Designing a minibinder against a Prosthecobacter chorismate mutase

An aspartate with a phenylalanine and a tryptophan for neighbours marks this site on Prosthecobacter chorismate mutase, placing a negative charge beside aromatic rings on a mostly helical surface. A script made replacements in a 70-residue minibinder against it, each time working on the best design so far, the incumbent. Nobody measured binding here: all structures and outcomes were computed predictions.

Target sequence: MSRSWLGLYAFFAFISLGWADEKAPNSLTLLVAERLSWMDEVAEVKRAKAAPISDPVREEVLLQAMEKQGKEAGLPPERVRQFFACQILAAKAFQEDWLSRPKPESWRDRPLPDLTTEVRPRLDDIGHRMIAALVHSRQSGDAGLIVRHTRDALQQQGYAEVVIDYVIQGVKAGLSP

Starting binder: MSRRIRRLALRILTAYVESREPLEALRASGDPDVDPEAIARALEDLDDFIEEAAERFRSDLAGLFGPSRR

The predicted pose of the binder on its target:
Amino acid sequence: MSRSWLGLYAFFAFISLGWADEKAPNSLTLLVAERLSWMDEVAEVKRAKAAPISDPVREEVLLQAMEKQGKEAGLPPERVRQFFACQILAAKAFQEDWLSRPKPESWRDRPLPDLTTEVRPRLDDIGHRMIAALVHSRQSGDAGLIVRHTRDALQQQGYAEVVIDYVIQGVKAGLSP
Amino acid sequence: MSRRIRRLALRILTAYVESREPLEALRASGDPDVDPEAIARALEDLDDFIEEAAERFRSDLAGLFGPSRR
Repeated sequence: MSRSWLGLYAFFAFISLGWADEKAPNSLTLLVAERLSWMDEVAEVKRAKAAPISDPVREEVLLQAMEKQGKEAGLPPERVRQFFACQILAAKAFQEDWLSRPKPESWRDRPLPDLTTEVRPRLDDIGHRMIAALVHSRQSGDAGLIVRHTRDALQQQGYAEVVIDYVIQGVKAGLSP
Repeated sequence: MSRRIRRLALRILTAYVESREPLEALRASGDPDVDPEAIARALEDLDDFIEEAAERFRSDLAGLFGPSRR
């Protein structure tokens, strides 16, 4: 109980220390973490419905939509596709590991979200904001620093290395010329 | 920290960073129609607002749970 407060205090103390300097987190780093933060809810809905983790038709629709949005924002469509394909792989790796374990106690009596009306619109919004973050990061960001900060943030949050590696592979692709 | 609380904290921090990044880009742009001192003031106001909000949020959560169990 008391240790969960330390994480929140550290988060807001970070803000109060004038993090707007060189150590301020990049929006892309925060958005990849935010997307992953939804993946336990996605996994629990799939557990309840005995649904497969992969949905290739939906995944392709997402990739095409992101390519289009990226192109409209001036991004190379292939780099945008590679970025999001890797985020999908990271999300699936998380869900596979999550579902390999028994239903967590924290989820036993917790109502499930509606995937279509609650979760997916949030994931769509995050994806749209990731396009803006890619534009910003390519124009004014340090790609190596963003990669390092993203790896460190996800390690600090306890994500498995396979999940982190997929995220980083995507971030590197999205920030490549 | 519970995943739901972490997600809320991430959303708050992300919104702040997303507000800040375009202002920094505009200040650095060299655009003659942009007053960089006005942008610097806007950034300072945003940072002050967020710091105040973060402290209030911290205080409310500390009051709810406290440093030890009851």

In the starting model, the binder's first helix made most of the polar contacts. Its R3 paired with that aspartate, target D40, lay against target F94 and W98, and hydrogen-bonded to the target backbone at L36 and S37. Binder R7 paired with target E41, binder E18 with target R129, and binder E21 reached target S27 and H136. In between, binder L10, L13, T14 and V17 covered a nonpolar patch around target L30. The second helix leaned on the target's hydrophobic N-terminal helix.

The first step combined M1R, L13D and I50V. Due to these replacements, the predicted interaction was severely undermined. The binder could no longer be placed reliably, and the starting design stayed. Binder L13 had nestled among target F11, I15, W19 and L30, where burying a carboxylate should be costly, although the other changes may have contributed.

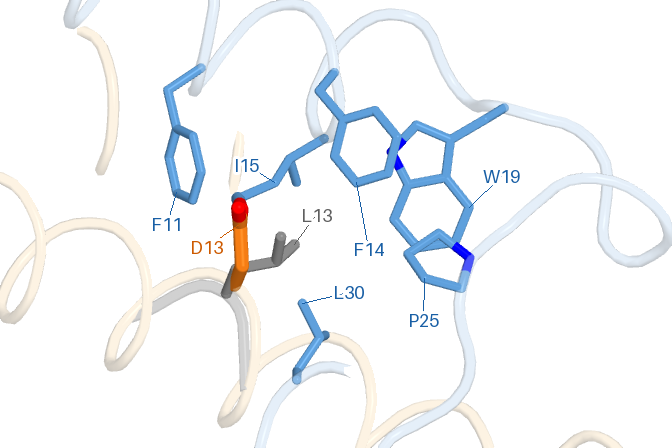
Binder L13D near target F11, I15, W19 and L30, with the old side chain gray, the new one orange and target residues blue. Each close-up shows one of several predicted models, with close polar atoms joined by dashes; the text goes by what most predictions agree on, which may be fewer bonds.

A15R, A54M and S68A, applied to the starting binder, yielded a tighter predicted binder, which became the incumbent. On the first helix, where A15 had made no lasting contact, R15 formed a salt bridge with target D125 and lay against target R129 despite their like charges. On the second, M54 kept the alanine's contact with target F12 and added F11, which binder L13 let go. Binder A68 only grazed target S4. Both longer side chains plausibly helped, but their shares could not be separated.

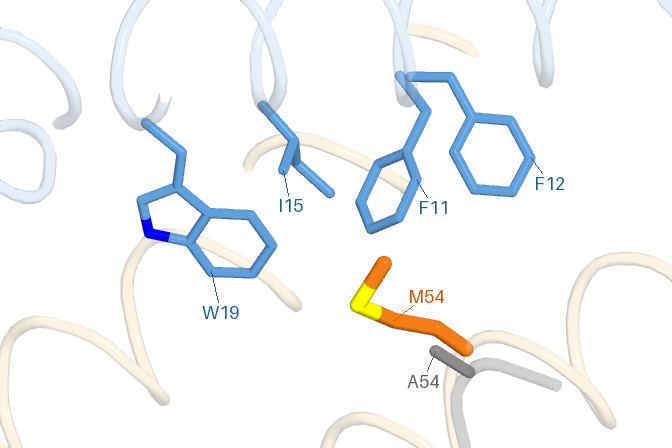
Binder A54M beside target F11 and F12.

For the T14I and E21D variant, the modelled strength of binding shrank. Binder I14 kept the threonine's contacts with target L30 and L31 and added E34. Binder D21, a methylene shorter than glutamate, hydrogen-bonded to target H136 but gave up target S27, and the bridge from binder R15 to target D125 disappeared. Those polar losses may have outweighed the extra packing.

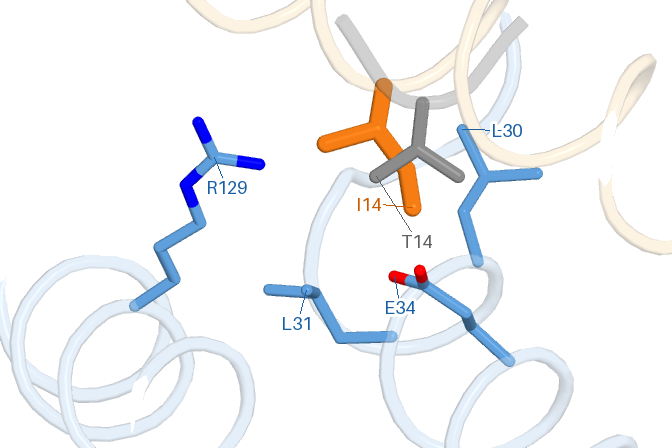
Binder T14I among target L30, L31 and E34.

With R6Q and R15E made, binding was predicted to be poorer. Binder Q6 hydrogen-bonded to target Q157, where the arginine had rested. Reversing the charge at binder position 15 removed the bridge to target D125 and left only a glancing contact with target R129. Farther away, binder R3 lost its backbone hydrogen bonds and its bridge to target D40, so the cost may have been spread along the helix.

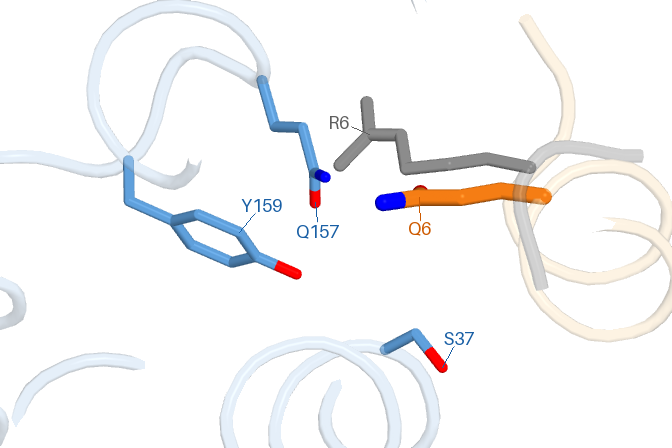
Binder R6Q with target S37, Q157 and Y159.

Due to A9K, R11F and L13K, all on the first helix, the computed interaction was undermined. Binder K9 lost the alanine's light touch on target F11, and the new phenylalanine only brushed target E34, against which the arginine had packed. Binder K13 kept target L30 but traded I15 for W19 and P25 as the binder shifted. I suspect a charge again suited this greasy patch badly, though it was not tested alone.

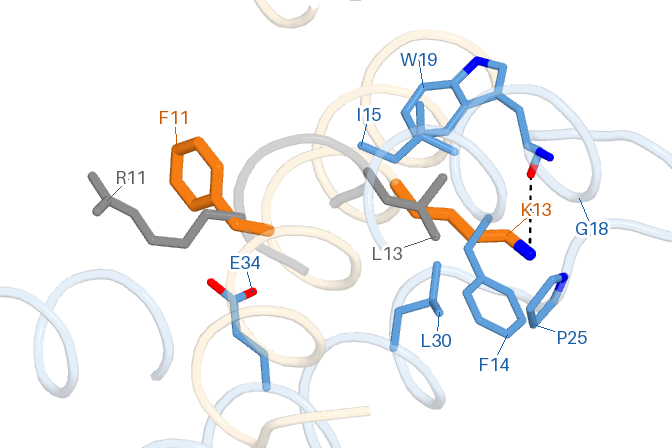
Binder L13K and R11F near target I15, W19, P25, L30 and E34.

L10I and E18A, applied to the incumbent, yielded a far looser binder in the prediction. No dependable placement emerged, leaving only the old contacts to reason from. Binder L10 had sat on target A33, and isoleucine branches closer to the backbone. Binder E18 had formed a salt bridge with target R129, to which an alanine side chain can offer neither charge nor hydrogen bond.

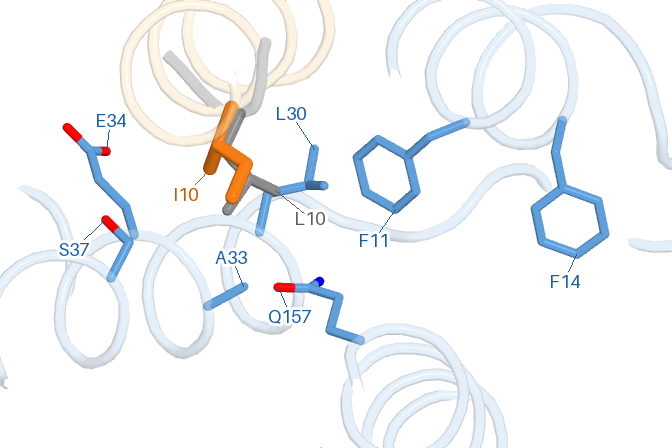
Binder L10I near target L30, A33 and E34.

For the R4F and E21Y variant, the expected strength of binding shrank sharply. Binder R4 had lain against target R110, and phenylalanine removed that pairing of like charges but found no partner of its own. Binder Y21 preserved the glutamate's contacts with target S27 and H136. The binder moved, however, and its R3 let go of the target backbone at L36 and S37, which may have mattered more than either local change.

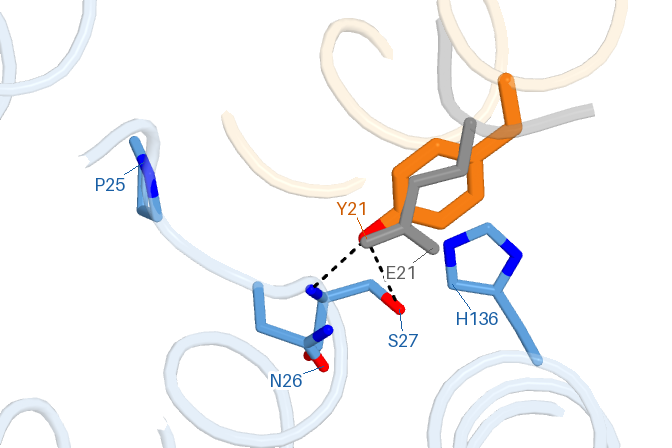
Binder E21Y beside target S27 and H136.

With A9R and R15Q in place, binding was predicted to be much poorer. Binder R9 found no stable contact where alanine had grazed target F11. Binder Q15 lost the bridge to target D125 and merely skimmed target Y9 and R129. In the shifted complex, binder R3 again lost its backbone hydrogen bonds, along with its packing against target F94, suggesting that this anchor was sensitive to changes elsewhere on the helix.

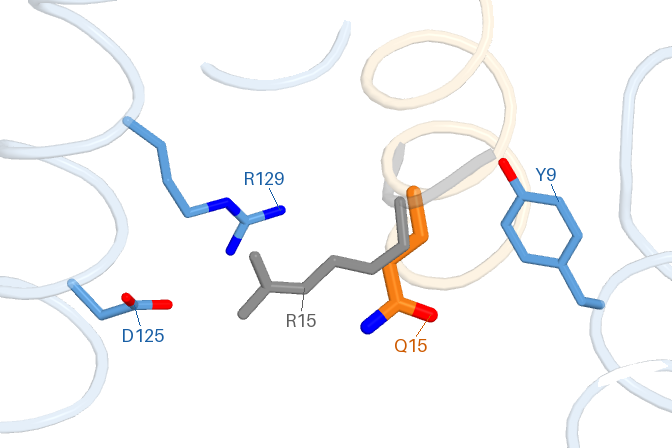
Binder R15Q with target Y9, D125 and R129.

Under E18Q and L61F, the modelled interaction was essentially undisturbed, and the incumbent stayed. The binder shifted, and its Q18 replaced the salt bridge to target R129 with hydrogen bonds to that residue's side chain and backbone, also touching target S27. A neutral polar partner therefore seemed adequate there. Binder position 61, on the second helix, had no regular contact before or after.

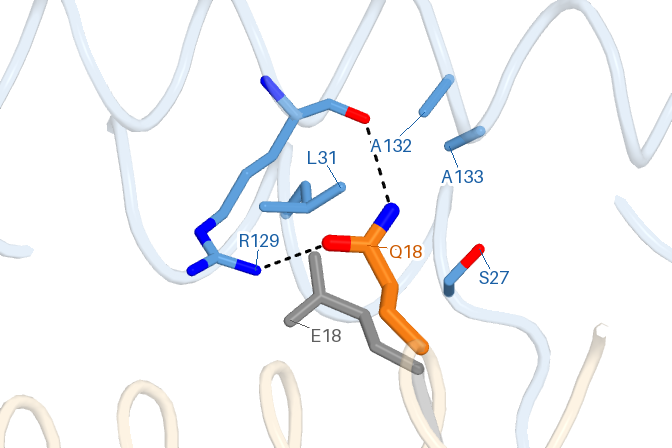
Binder E18Q near target S27, L31 and R129.

L10I and L61N, applied together, yielded a predicted binder about equivalent to the incumbent and were not kept. In a shifted arrangement, binder I10 retained target A33 and added L17 and E34, while binder position 61 remained out of contact. Since isoleucine was tolerated here, E18A became the likelier cause of the earlier collapse.

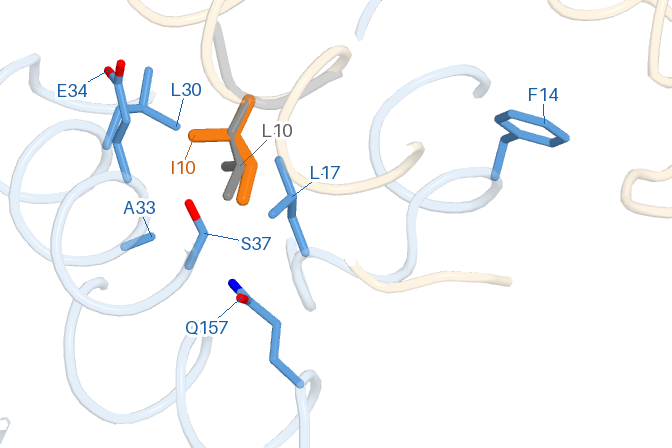
Binder L10I among target L17, A33 and E34.

For the A9E, E18R and L61I variant, the computed strength of binding fell steeply. The model settled on no trustworthy complex. An arginine at binder position 18 would face target R129, turning attraction into repulsion, and binder E9 would bring a charge close to target F11. Either could have been responsible, whereas binder L61 had no steady contact to lose.

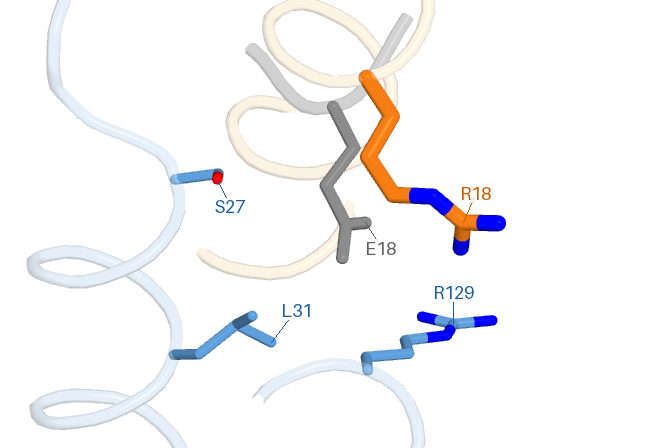
Binder E18R with target S27, L31 and R129.

With R4Q and R15K made, binding was expected to be comparable, and the incumbent held. Binder Q4 stayed against target R110, exchanging a like charge for a hydrogen bond. Binder K15 still lay along target R129 but made no bridge to D125. That bridge was apparently dispensable here, though a gain at binder position 4 could have masked its loss.

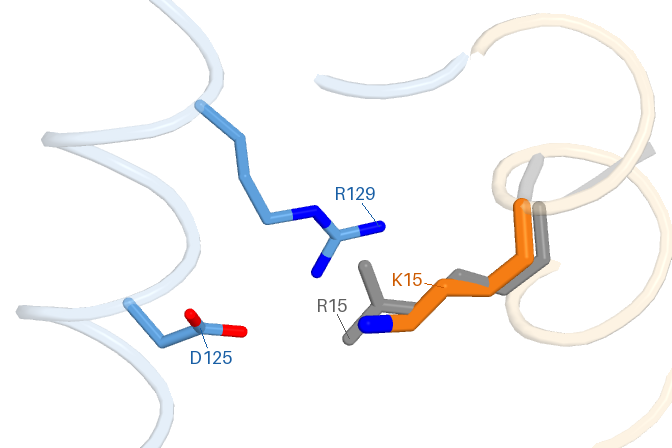
Binder R15K beside target D125 and R129.

After M54L and R58F, both on the second helix, the predicted interaction was about as before, and neither was carried forward. Binder L54 touched target L8 and F11, where methionine had touched F11 and F12. Binder F58 left the arginine's partner, target W5, for A10, F11 and F14. This hydrophobic face seemed to accept different nonpolar arrangements without much preference.

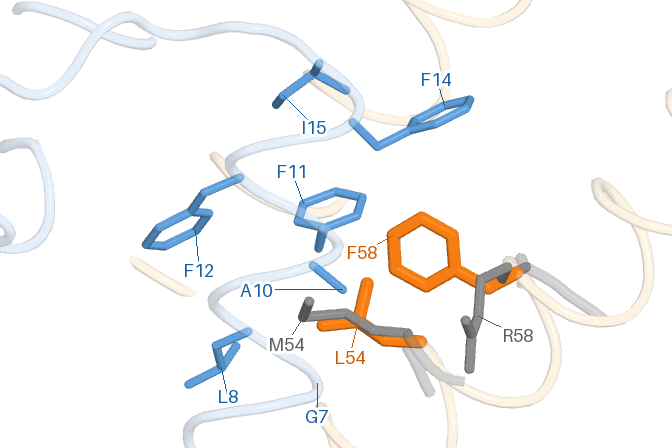
Binder R58F and M54L against target L8, A10, F11, F12 and F14.

I50F and F65I, applied to the same helix, yielded a tighter modelled binder, and both entered the incumbent. Neither position held a consistent contact with the target before or after, and the gain seen elsewhere was binder Y16 settling against target L8. The contacts do not really explain this result.

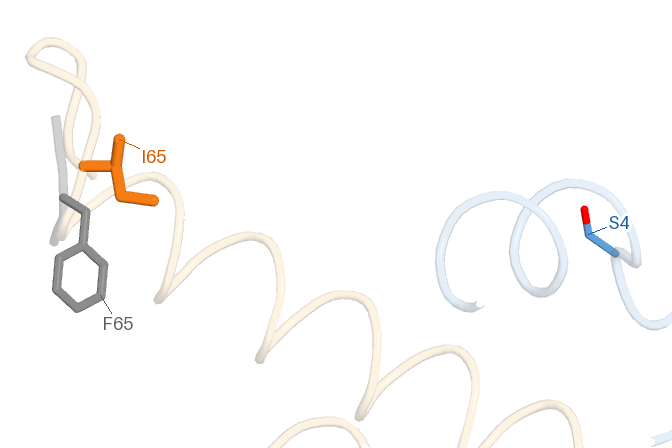
Binder F65I shown with target S4.

For the M1A and R3Q variant, the predicted strength of binding shrank greatly. At the binder's N-terminus, alanine lost the methionine's packing against target F14 and I15. Binder Q3 scarcely reached target D40, forfeiting the salt bridge, the backbone hydrogen bonds and the contacts with target F94 and W98, and the binder shifted. Glutamine lacks arginine's reach and flat, charged end, so R3Q is my main suspect, although M1A came with it.

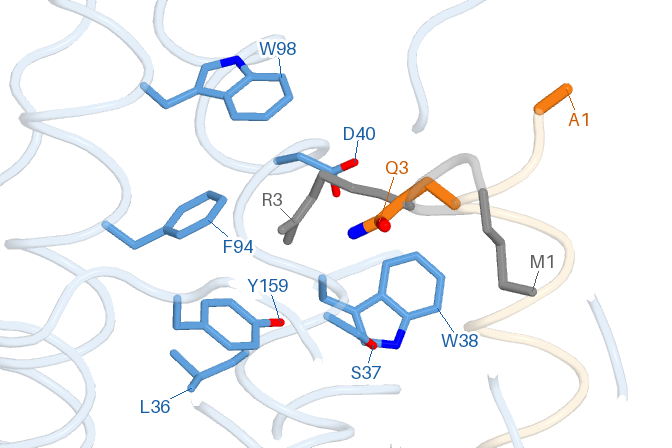
Binder R3Q and M1A with target L36, S37, D40, F94 and W98.

With R11G and G66A made, binding was predicted to be better, and both were kept. Binder R11 had rested on target E34 but close to target R122, and glycine removed that like charge while hardly touching E34. Binder A66 made no lasting contact, yet its helix engaged further, with binder F50 meeting target L8 and F11 and binder M54 meeting target G7. Relieved repulsion or alanine's preference for helices could have helped. R11F had also removed the charge, in a variant that fared worse, so I would not credit that relief alone.

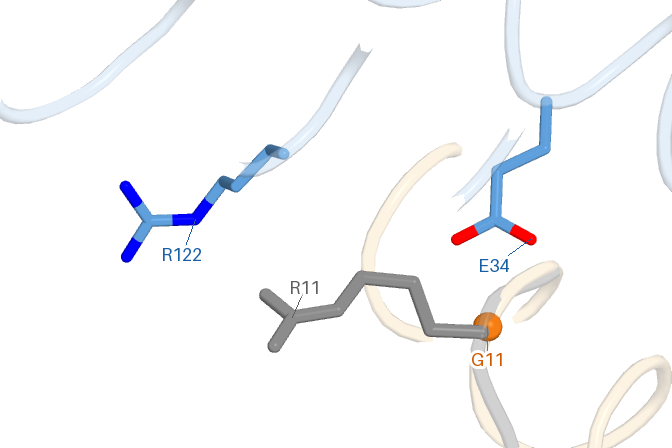
Binder R11G near target E34 and R122.

The best design overall carried R11G, A15R, I50F, A54M, F65I, G66A and S68A. It was predicted to bind far better than the start, with a confidently modelled interface.

Final binder: MSRRIRRLALGILTRYVESREPLEALRASGDPDVDPEAIARALEDLDDFFEEAMERFRSDLAGLIAPARR

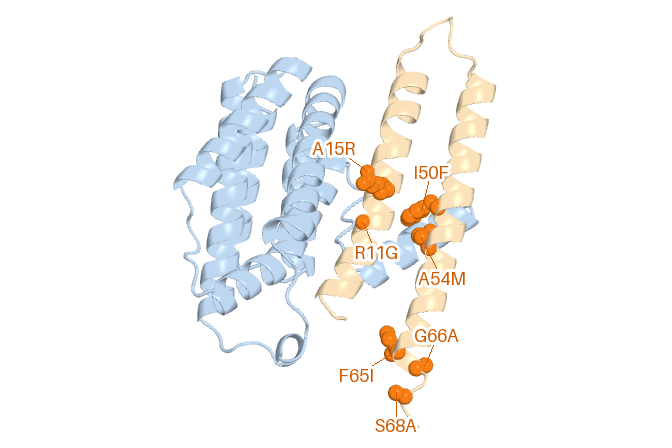
The whole final complex, with the target pale blue, the binder pale orange and side chains that differ from the start as orange spheres.

The predictions favor a helix with polar ends and a nonpolar middle. At one end they favor arginine at binder position 3, engaging target D40, F94, W98 and the nearby backbone, while binder R7, never varied, pairs with target E41. Toward the other, they favor arginine or lysine at binder position 15 near target D125, glutamate or glutamine at 18 for target R129, and glutamate at 21 for target S27 and H136. In between, leucine or isoleucine at binder position 10 and leucine at 13 suit the patch around target A33 and L30. Large nonpolar side chains at binder positions 50, 54 and 57 cover the target's N-terminal helix around F11.

Because the replacements came in groups, the warnings are inferences too. The predictions disfavor charges at binder positions 9 and 13, alanine or arginine at 18, glutamate or glutamine at 15, and changes that loosen the hold of binder R3 on the target.